# Substitutions in an antibody Fv against a Frischella VbhA family antitoxin

Target, an antitoxin VbhA family protein from Frischella: MTYGKHKISVQEREKRKHDIEQALAIISLEGQYPGINVISTYDDYINGELTWEECSALIPLAAIKDLRIQHHAS

Starting Fv, with heavy chain (HC) and light chain (LC) each numbered sequentially: VH: QVQLVQSGAEVKKPGSSVKVSCKASGGSYDLPKSSWVRQAPGQGLEWMGRIRPLAGRANYAQKFQGRVTITADESTSTAYMELSSLRSEDTAVYYCASPRYSPMSFSRGLAIWGQGTMVTVSS VL: DIQMTQSPSSLSASVGDRVTITCRASQGDPEQSAWYQQKPGKAPKLLIYDLSNLQTGVPSRFSGSGSGTDFTFTISSLQPEDIATYYCQQKLGSLLTFGGGTKVEIK

Predicted starting complex, target first:
Amino acid sequence: MTYGKHKISVQEREKRKHDIEQALAIISLEGQYPGINVISTYDDYINGELTWEECSALIPLAAIKDLRIQHHAS
Amino acid sequence: QVQLVQSGAEVKKPGSSVKVSCKASGGSYDLPKSSWVRQAPGQGLEWMGRIRPLAGRANYAQKFQGRVTITADESTSTAYMELSSLRSEDTAVYYCASPRYSPMSFSRGLAIWGQGTMVTVSS
Amino acid sequence: DIQMTQSPSSLSASVGDRVTITCRASQGDPEQSAWYQQKPGKAPKLLIYDLSNLQTGVPSRFSGSGSGTDFTFTISSLQPEDIATYYCQQKLGSLLTFGGGTKVEIK
């Protein structure tokens, strides 16, 4: 069983999920909570749609979009 | 509460094209991903494709490859689905749908749905 | 693309009955499967995601399970408001596929 465009294994998917969940937990201890564009980008990495390099390049753009959403949220 | 609001019903002739819009509004309302799903009268759900606007990528079901184009305008939080070379069997309700993302929560189903857009193709 | 077989295509049961609907996917991970409820004239409603996780606000009588390429949806005690058509969905990367649907009626 493989996942996504890059055909990653089940074991690799679970490792990616664990690593990202740990990173997000650390960020939340610092009082930061990623928005939906950042979360969606990590989801694509976890599921093999993005390499880490592709994911990393998109995160700053996703974060900017999320800041715009937070500013306009009612 | 993110809401997906779709454009109104359309009546089209065979051979023409239709473009349906789907605007996200309310709360945190960018669409980091959106899917398009159609349903012919009395029939089941049929996934057509999805877009990831940030990555500039769309993926389509093989059945619709070559006839469907899914795009997004990030400035208006609006996705679009265009279906060309319409036939009578394309008569259906067309939905946009999206996962709901939240902190620490991944790999979710399509939690947010638009109200649907009826497209009728007849001569 | 993913080929899906959902069964039965329709069923009729009494209030209080246990109802089971099954999907078999040609490929994909059941852990990325979902179940939807649709009532006439309305958009589908997500009930179960990631095989067995209950969407917020969904009654606990709904459940999902599975192994291999087979996954099931269960209503433990059918209620009158559960009259609807139910769809399974499987995901493989960027591709999604719905099952053919199961119409549930009260006899």

All structures here are modeled, and every outcome is a prediction drawn from scoring the modeled interface, not a measurement.

## HC R108→G, LC E31→D and LC L92→E

This triple mutant is expected to enhance affinity over the starting design. HC 108 in CDR-H3 and LC 31 in CDR-L1 make no lasting target contact before or after, and LC 92 in CDR-L3 gives up a faint contact with target T2.

Elsewhere, HC K33 gains a hydrogen bond to the backbone of target S40, HC N59 gains one to target E49, and LC Q32 settles against target R13. HC R52 loses its salt bridge to target E49, and LC D29 loses contacts with target Y3. The benefit may be indirect, and no single substitution can be credited. All three are carried forward.

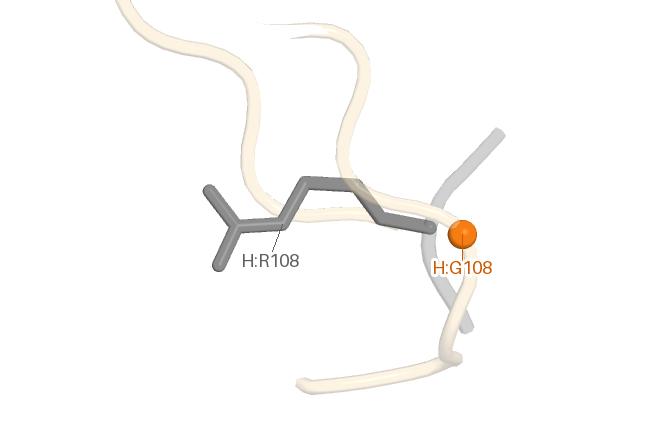
HC R108→G, with the old side chain gray and the new orange; target residues, blue in close-ups, are too distant to appear here. Only one of the repeated predictions is pictured each time, with dashes for its possible hydrogen bonds; only those that persist from model to model count as bonds in the text.

## HC P32→V, R50→T and R52→E

Predicted affinity stays about level with the best design so far. In CDR-H1, HC V32 keeps proline's packing against target I36 but not against N37 or S40. In CDR-H2, both arginines give up salt bridges to target D44, and HC E52 puts a like charge beside it.

These apparent costs may be offset by new CDR-H1 contacts with target K65 and H72. The mutant is not kept.

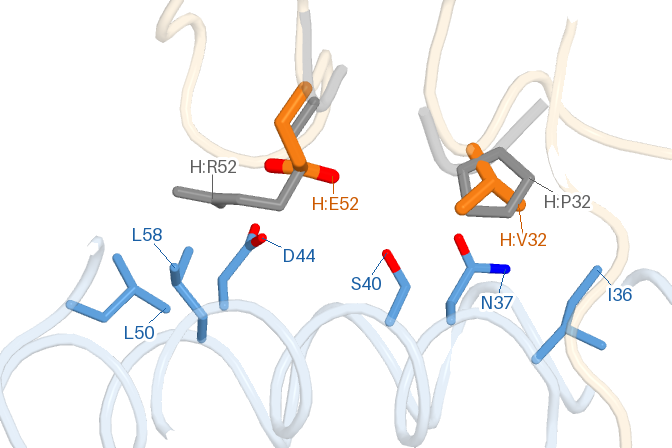
HC P32→V and R52→E, with target I36, N37, S40, D44, L50 and L58.

## LC K91→R

The mutant scores about the same as the best design so far. Either side chain at this CDR-L3 position forms a salt bridge with target D43, as their shared positive charge would suggest. Arginine also rests against target N47, without evident benefit, so lysine stays.

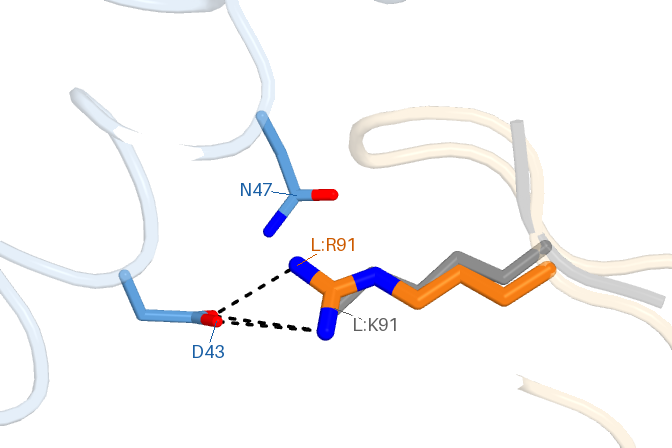
LC K91→R, with target D43 and N47.

## HC L54→M

Predicted affinity falls with this CDR-H2 substitution. Leucine lies against target L58, L61 and A62, a hydrophobic helical patch. Methionine keeps L61 and A62 but trades L58 for target K65, and LC Q32 loses its packing against target R13.

Branched leucine probably fits this patch better than the longer, more flexible methionine does. Leucine is retained.

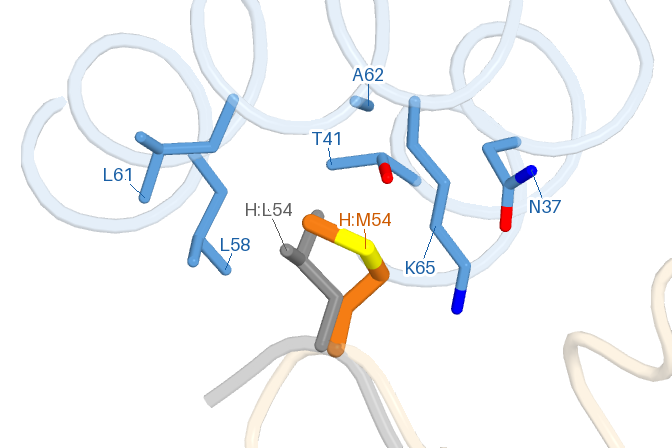
HC L54→M, with target residues including L58, L61, A62 and K65.

## HC Y101→L

This CDR-H3 substitution leaves predicted affinity essentially unchanged. Tyrosine covers target I36, I39 and S40 and hydrogen-bonds to D43, whereas leucine reaches only I36 and S40. HC K33 loses its bond to the target S40 backbone, and LC D29 loses both an attraction to target R13 and a repulsion from E14.

The tyrosine hydrogen bond thus appears dispensable here. With nothing gained, HC Y101 stays.

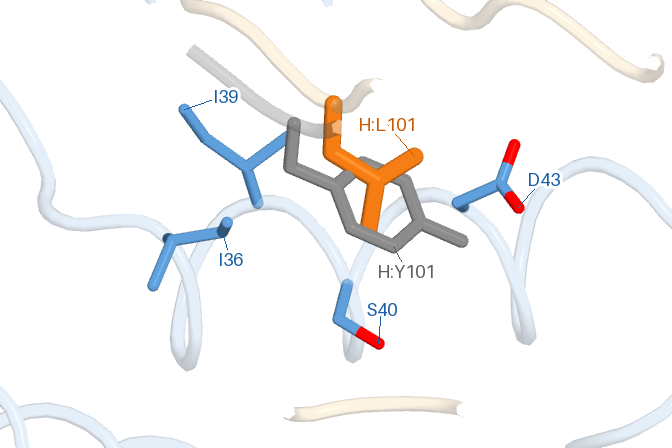
HC Y101→L, with target I36, I39, S40 and D43.

## HC D30→K, Y101→F and S105→V

This mutant scores far below the best design so far and is dropped. It cannot be placed reliably on the target, so its contacts are unknown. Beforehand, HC D30 in CDR-H1 hydrogen-bonds to target N37 and leans on I69. In CDR-H3, HC Y101 bonds to target D43 and HC S105 grazes target I39.

Since leucine is tolerated at HC 101, losing the hydroxyl is an unlikely sole cause. The charge reversal at HC 30 is a plausible one, but it is not isolated.

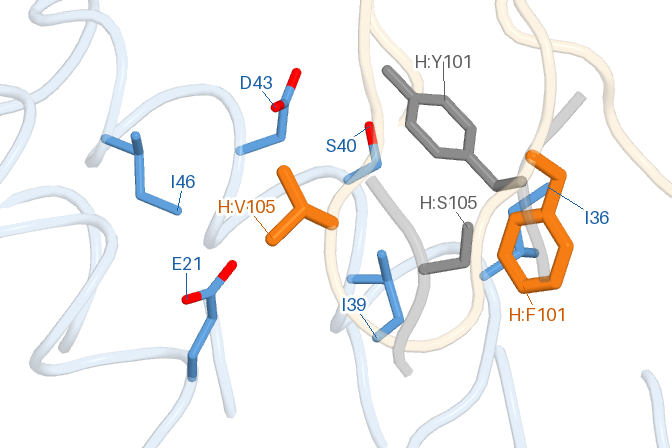
HC Y101→F and S105→V, with target E21, I36, I39, S40, D43 and I46.

## HC P32→F, R50→P and F106→E

Predicted affinity drops sharply, and no dependable model of the complex emerges. In the best design so far, HC F106 in CDR-H3 sits among target I20, L24, I39, Y42, D43 and I46. Glutamate would bring a negative charge into this largely hydrophobic site, next to an aspartate.

HC P32→F also adds bulk where proline meets target I36, N37 and S40, while HC R50→P removes a salt bridge to target D44 and could distort the backbone. Any of these may contribute, and none is kept.

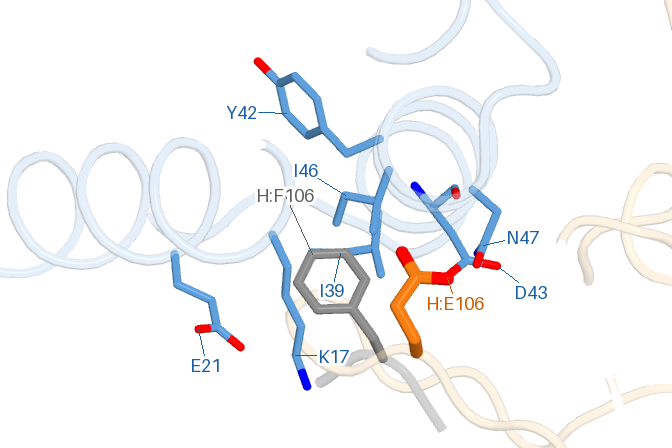
HC F106→E laid onto the earlier design's pose, with target residues including I39, Y42, D43 and I46.

## LC S94→A

Predicted affinity rises with this single CDR-L3 substitution. Serine hydrogen-bonds to target E49. Alanine bonds to that residue through its backbone and also packs against it, while LC D29 regains packing against target Y3.

The hydroxyl seems unnecessary: the backbone can supply the polar contact, and a methyl group may sit better against glutamate's carbon stem. LC A94 is carried forward.

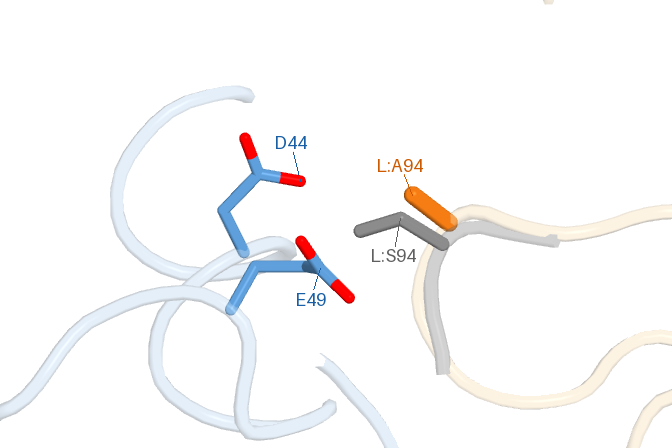
LC S94→A, with target D44 and E49.

## HC S102→T

By the score, this mutant is on a par with the best design so far. Serine and threonine at this CDR-H3 position both just skim target I39, so the extra methyl group apparently finds little to do. HC Y29 gains packing against target I36, but the substitution is not adopted.

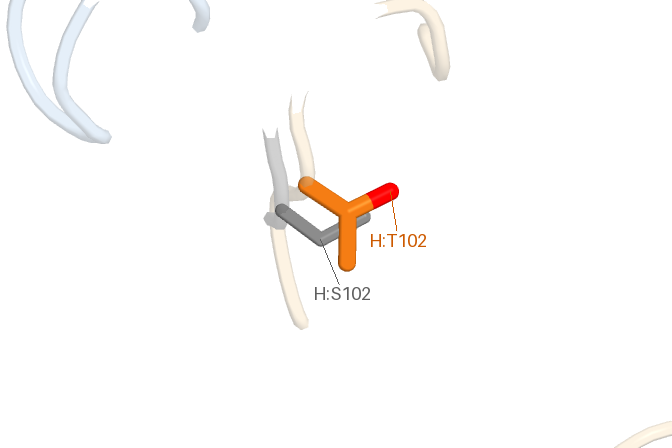
HC S102→T, with no target residue near enough to draw.

## HC L54→Y, LC Q32→E and LC G93→K

Together these substitutions are expected to reduce affinity greatly. The mutant's placement is too uncertain to read contacts from, leaving only the old ones as a guide.

Tyrosine may be too large for leucine's place against target L58, L61 and A62. LC Q32 in CDR-L1 hydrogen-bonds to target R13 and N47, and glutamate lacks its amide donor. LC G93 in CDR-L3 lies just within reach of target Y3, G4, N47 and E49, where lysine could be crowded. These possibilities cannot be separated, and the mutant is discarded.

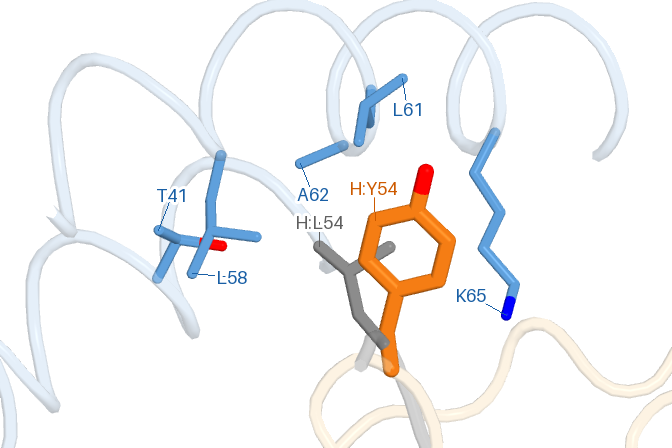
HC L54→Y, with target T41, L58, L61, A62 and K65.

## LC G28→R

Predicted affinity holds steady. Like glycine, arginine at this CDR-L1 position only brushes target M1 and Y3, which suggests a peripheral site. Contacts lapse between HC L54 and target L61, HC E74 and target K65, and the LC D29 backbone and target Y3, at no clear cost. Glycine remains.

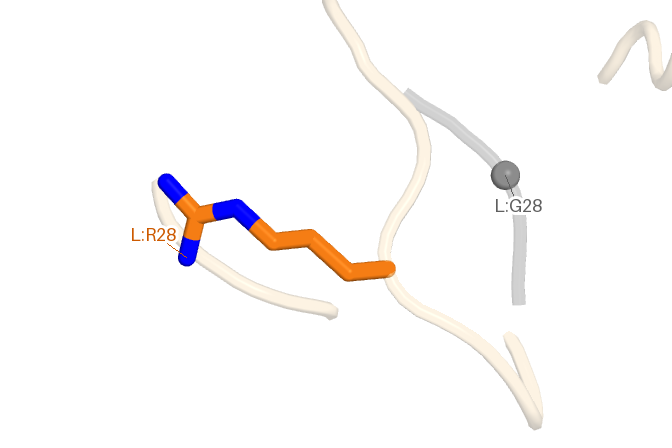
LC G28→R, with the old binder laid onto the new pose and no target residue close enough to show.

## HC G109→A and LC K91→R

This pair is superior by the score to the best design so far. LC R91 again preserves the salt bridge to target D43 and adds packing against N47. HC 109 in CDR-H3 has no persistent target contact as either residue. LC D29 loses its packing against target Y3, and LC A94 its backbone bond to target E49.

The contacts do not explain the gain. LC K91→R alone is neutral in the earlier background, so alanine may help by stiffening CDR-H3, or the substitutions may act jointly. Both are carried forward.

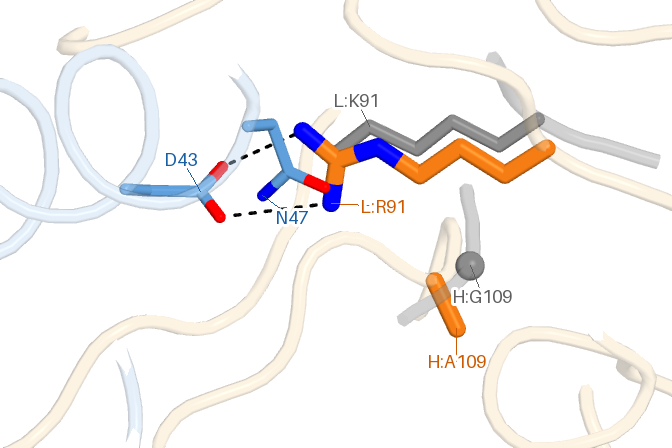
LC K91→R and HC G109→A, with target D43 and N47.

## HC Y101→W, S102→K and P103→M

This CDR-H3 mutant is inferior by the score. Tryptophan keeps tyrosine's packing against target I39, S40 and D43 and adds I36, but lacks the hydrogen bond to D43. HC K102, like serine, hardly reaches target I39. HC M103 lies against target L24, S28, Y33 and P34, whereas proline makes only glancing contacts.

The broader packing does not account for the decline. Losing proline's rigidity may cost more than the new contacts return. The mutant is set aside.

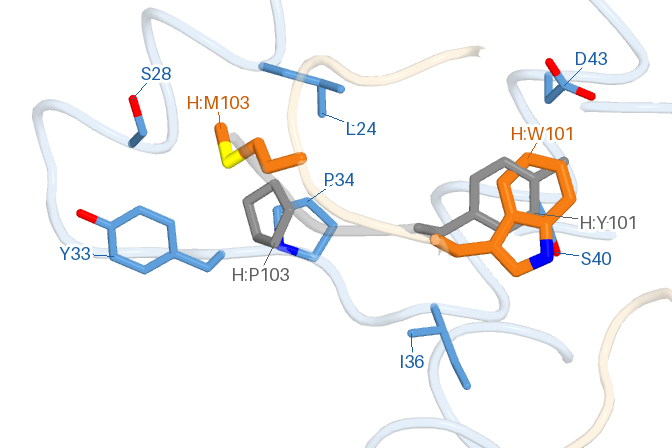
HC Y101→W and P103→M, with target L24, S28, Y33, P34, I36, S40 and D43.

## HC K33→R and P53→A

Predicted affinity falls steeply. HC K33 in CDR-H1 bridges target D43 and D44 and hydrogen-bonds to S40, including its backbone. Arginine still contacts target S40 but loses the salt bridges and the backbone bond. In CDR-H2, HC A53 loses proline's marginal contact with target K65. HC D30 also loses its bonds to target N37 and K65.

New salt bridges, from HC R52 to target E49 and LC D31 to target K17, do not compensate. Arginine's broad head may fit poorly in lysine's site, although removing the proline could also matter. Neither substitution is kept.

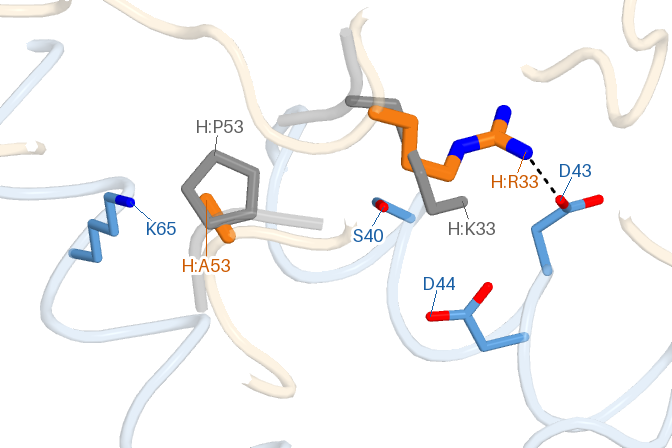
HC K33→R and P53→A, with target S40, D43, D44 and K65.

## HC L54→G, Y101→R and P103→Q

The mutant scores far below the best design so far, and the Fv shifts on the target. HC G54 retains only slight contact with target L58 and K65 in place of leucine's packing. HC R101 meets target I36 instead of I39, S40 and D43, and HC Q103 finds no stable partner. HC D30 loses target N37, K65 and I69.

Uncovering the hydrophobic patch and loosening CDR-H3 are both plausible causes. The mutant is not retained.

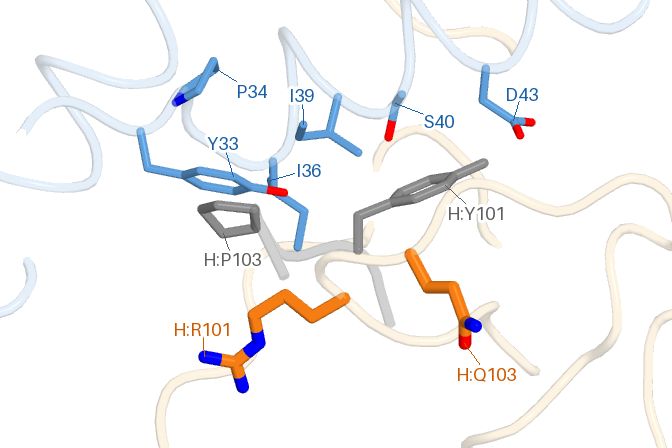
HC Y101→R and P103→Q, with target Y33, P34, I36, I39, S40 and D43.

## The final design and what the target wants

The best design overall carries HC R108→G and G109→A with LC E31→D, K91→R, L92→E and S94→A. It scores far above the start, and its interface is predicted with moderate confidence.

Final sequence: VH: QVQLVQSGAEVKKPGSSVKVSCKASGGSYDLPKSSWVRQAPGQGLEWMGRIRPLAGRANYAQKFQGRVTITADESTSTAYMELSSLRSEDTAVYYCASPRYSPMSFSGALAIWGQGTMVTVSS VL: DIQMTQSPSSLSASVGDRVTITCRASQGDPDQSAWYQQKPGKAPKLLIYDLSNLQTGVPSRFSGSGSGTDFTFTISSLQPEDIATYYCQQREGALLTFGGGTKVEIK

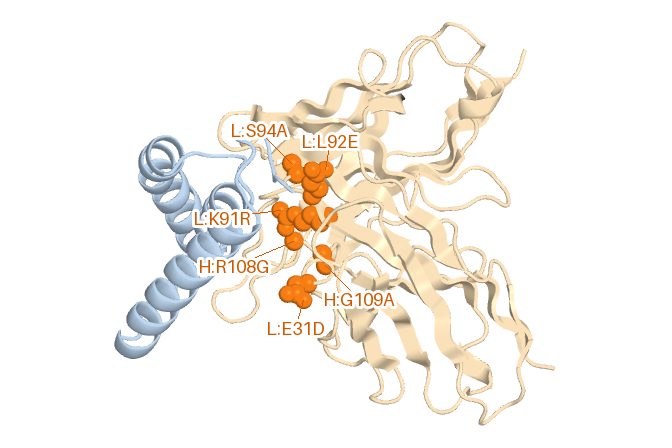
The final complex, with the target pale blue, the binder pale orange and side chains that differ from the start as orange spheres.

The predictions favor positive side chains facing target D43 and D44, particularly lysine at HC 33, with arginine or lysine at LC 91. HC R50 and R52 also pair with target D44, but appear replaceable in at least one combination.

Around this acidic center, the favored designs place hydrophobic side chains: phenylalanine at HC 106 against the surface including target L24, I39 and I46, and leucine at HC 54 against target L58, L61 and A62. HC 101 accepts tyrosine or leucine, and alanine is preferred to serine at LC 94, beside target E49. Polar contacts complete the interface, with HC D30 meeting target N37 and K65, and LC Q32 meeting target N47.

The predictions argue most directly against methionine at HC 54. Less certainly, because the substitutions come in groups, they disfavor charge at HC 106, lysine at HC 30, arginine at HC 33, a much larger or smaller residue at HC 54, bulk at LC 93, and loss of the prolines at HC 53 and 103. Overall, they favor preserving the central contacts while adjusting CDR-L3 and nearby loop positions that make little contact of their own.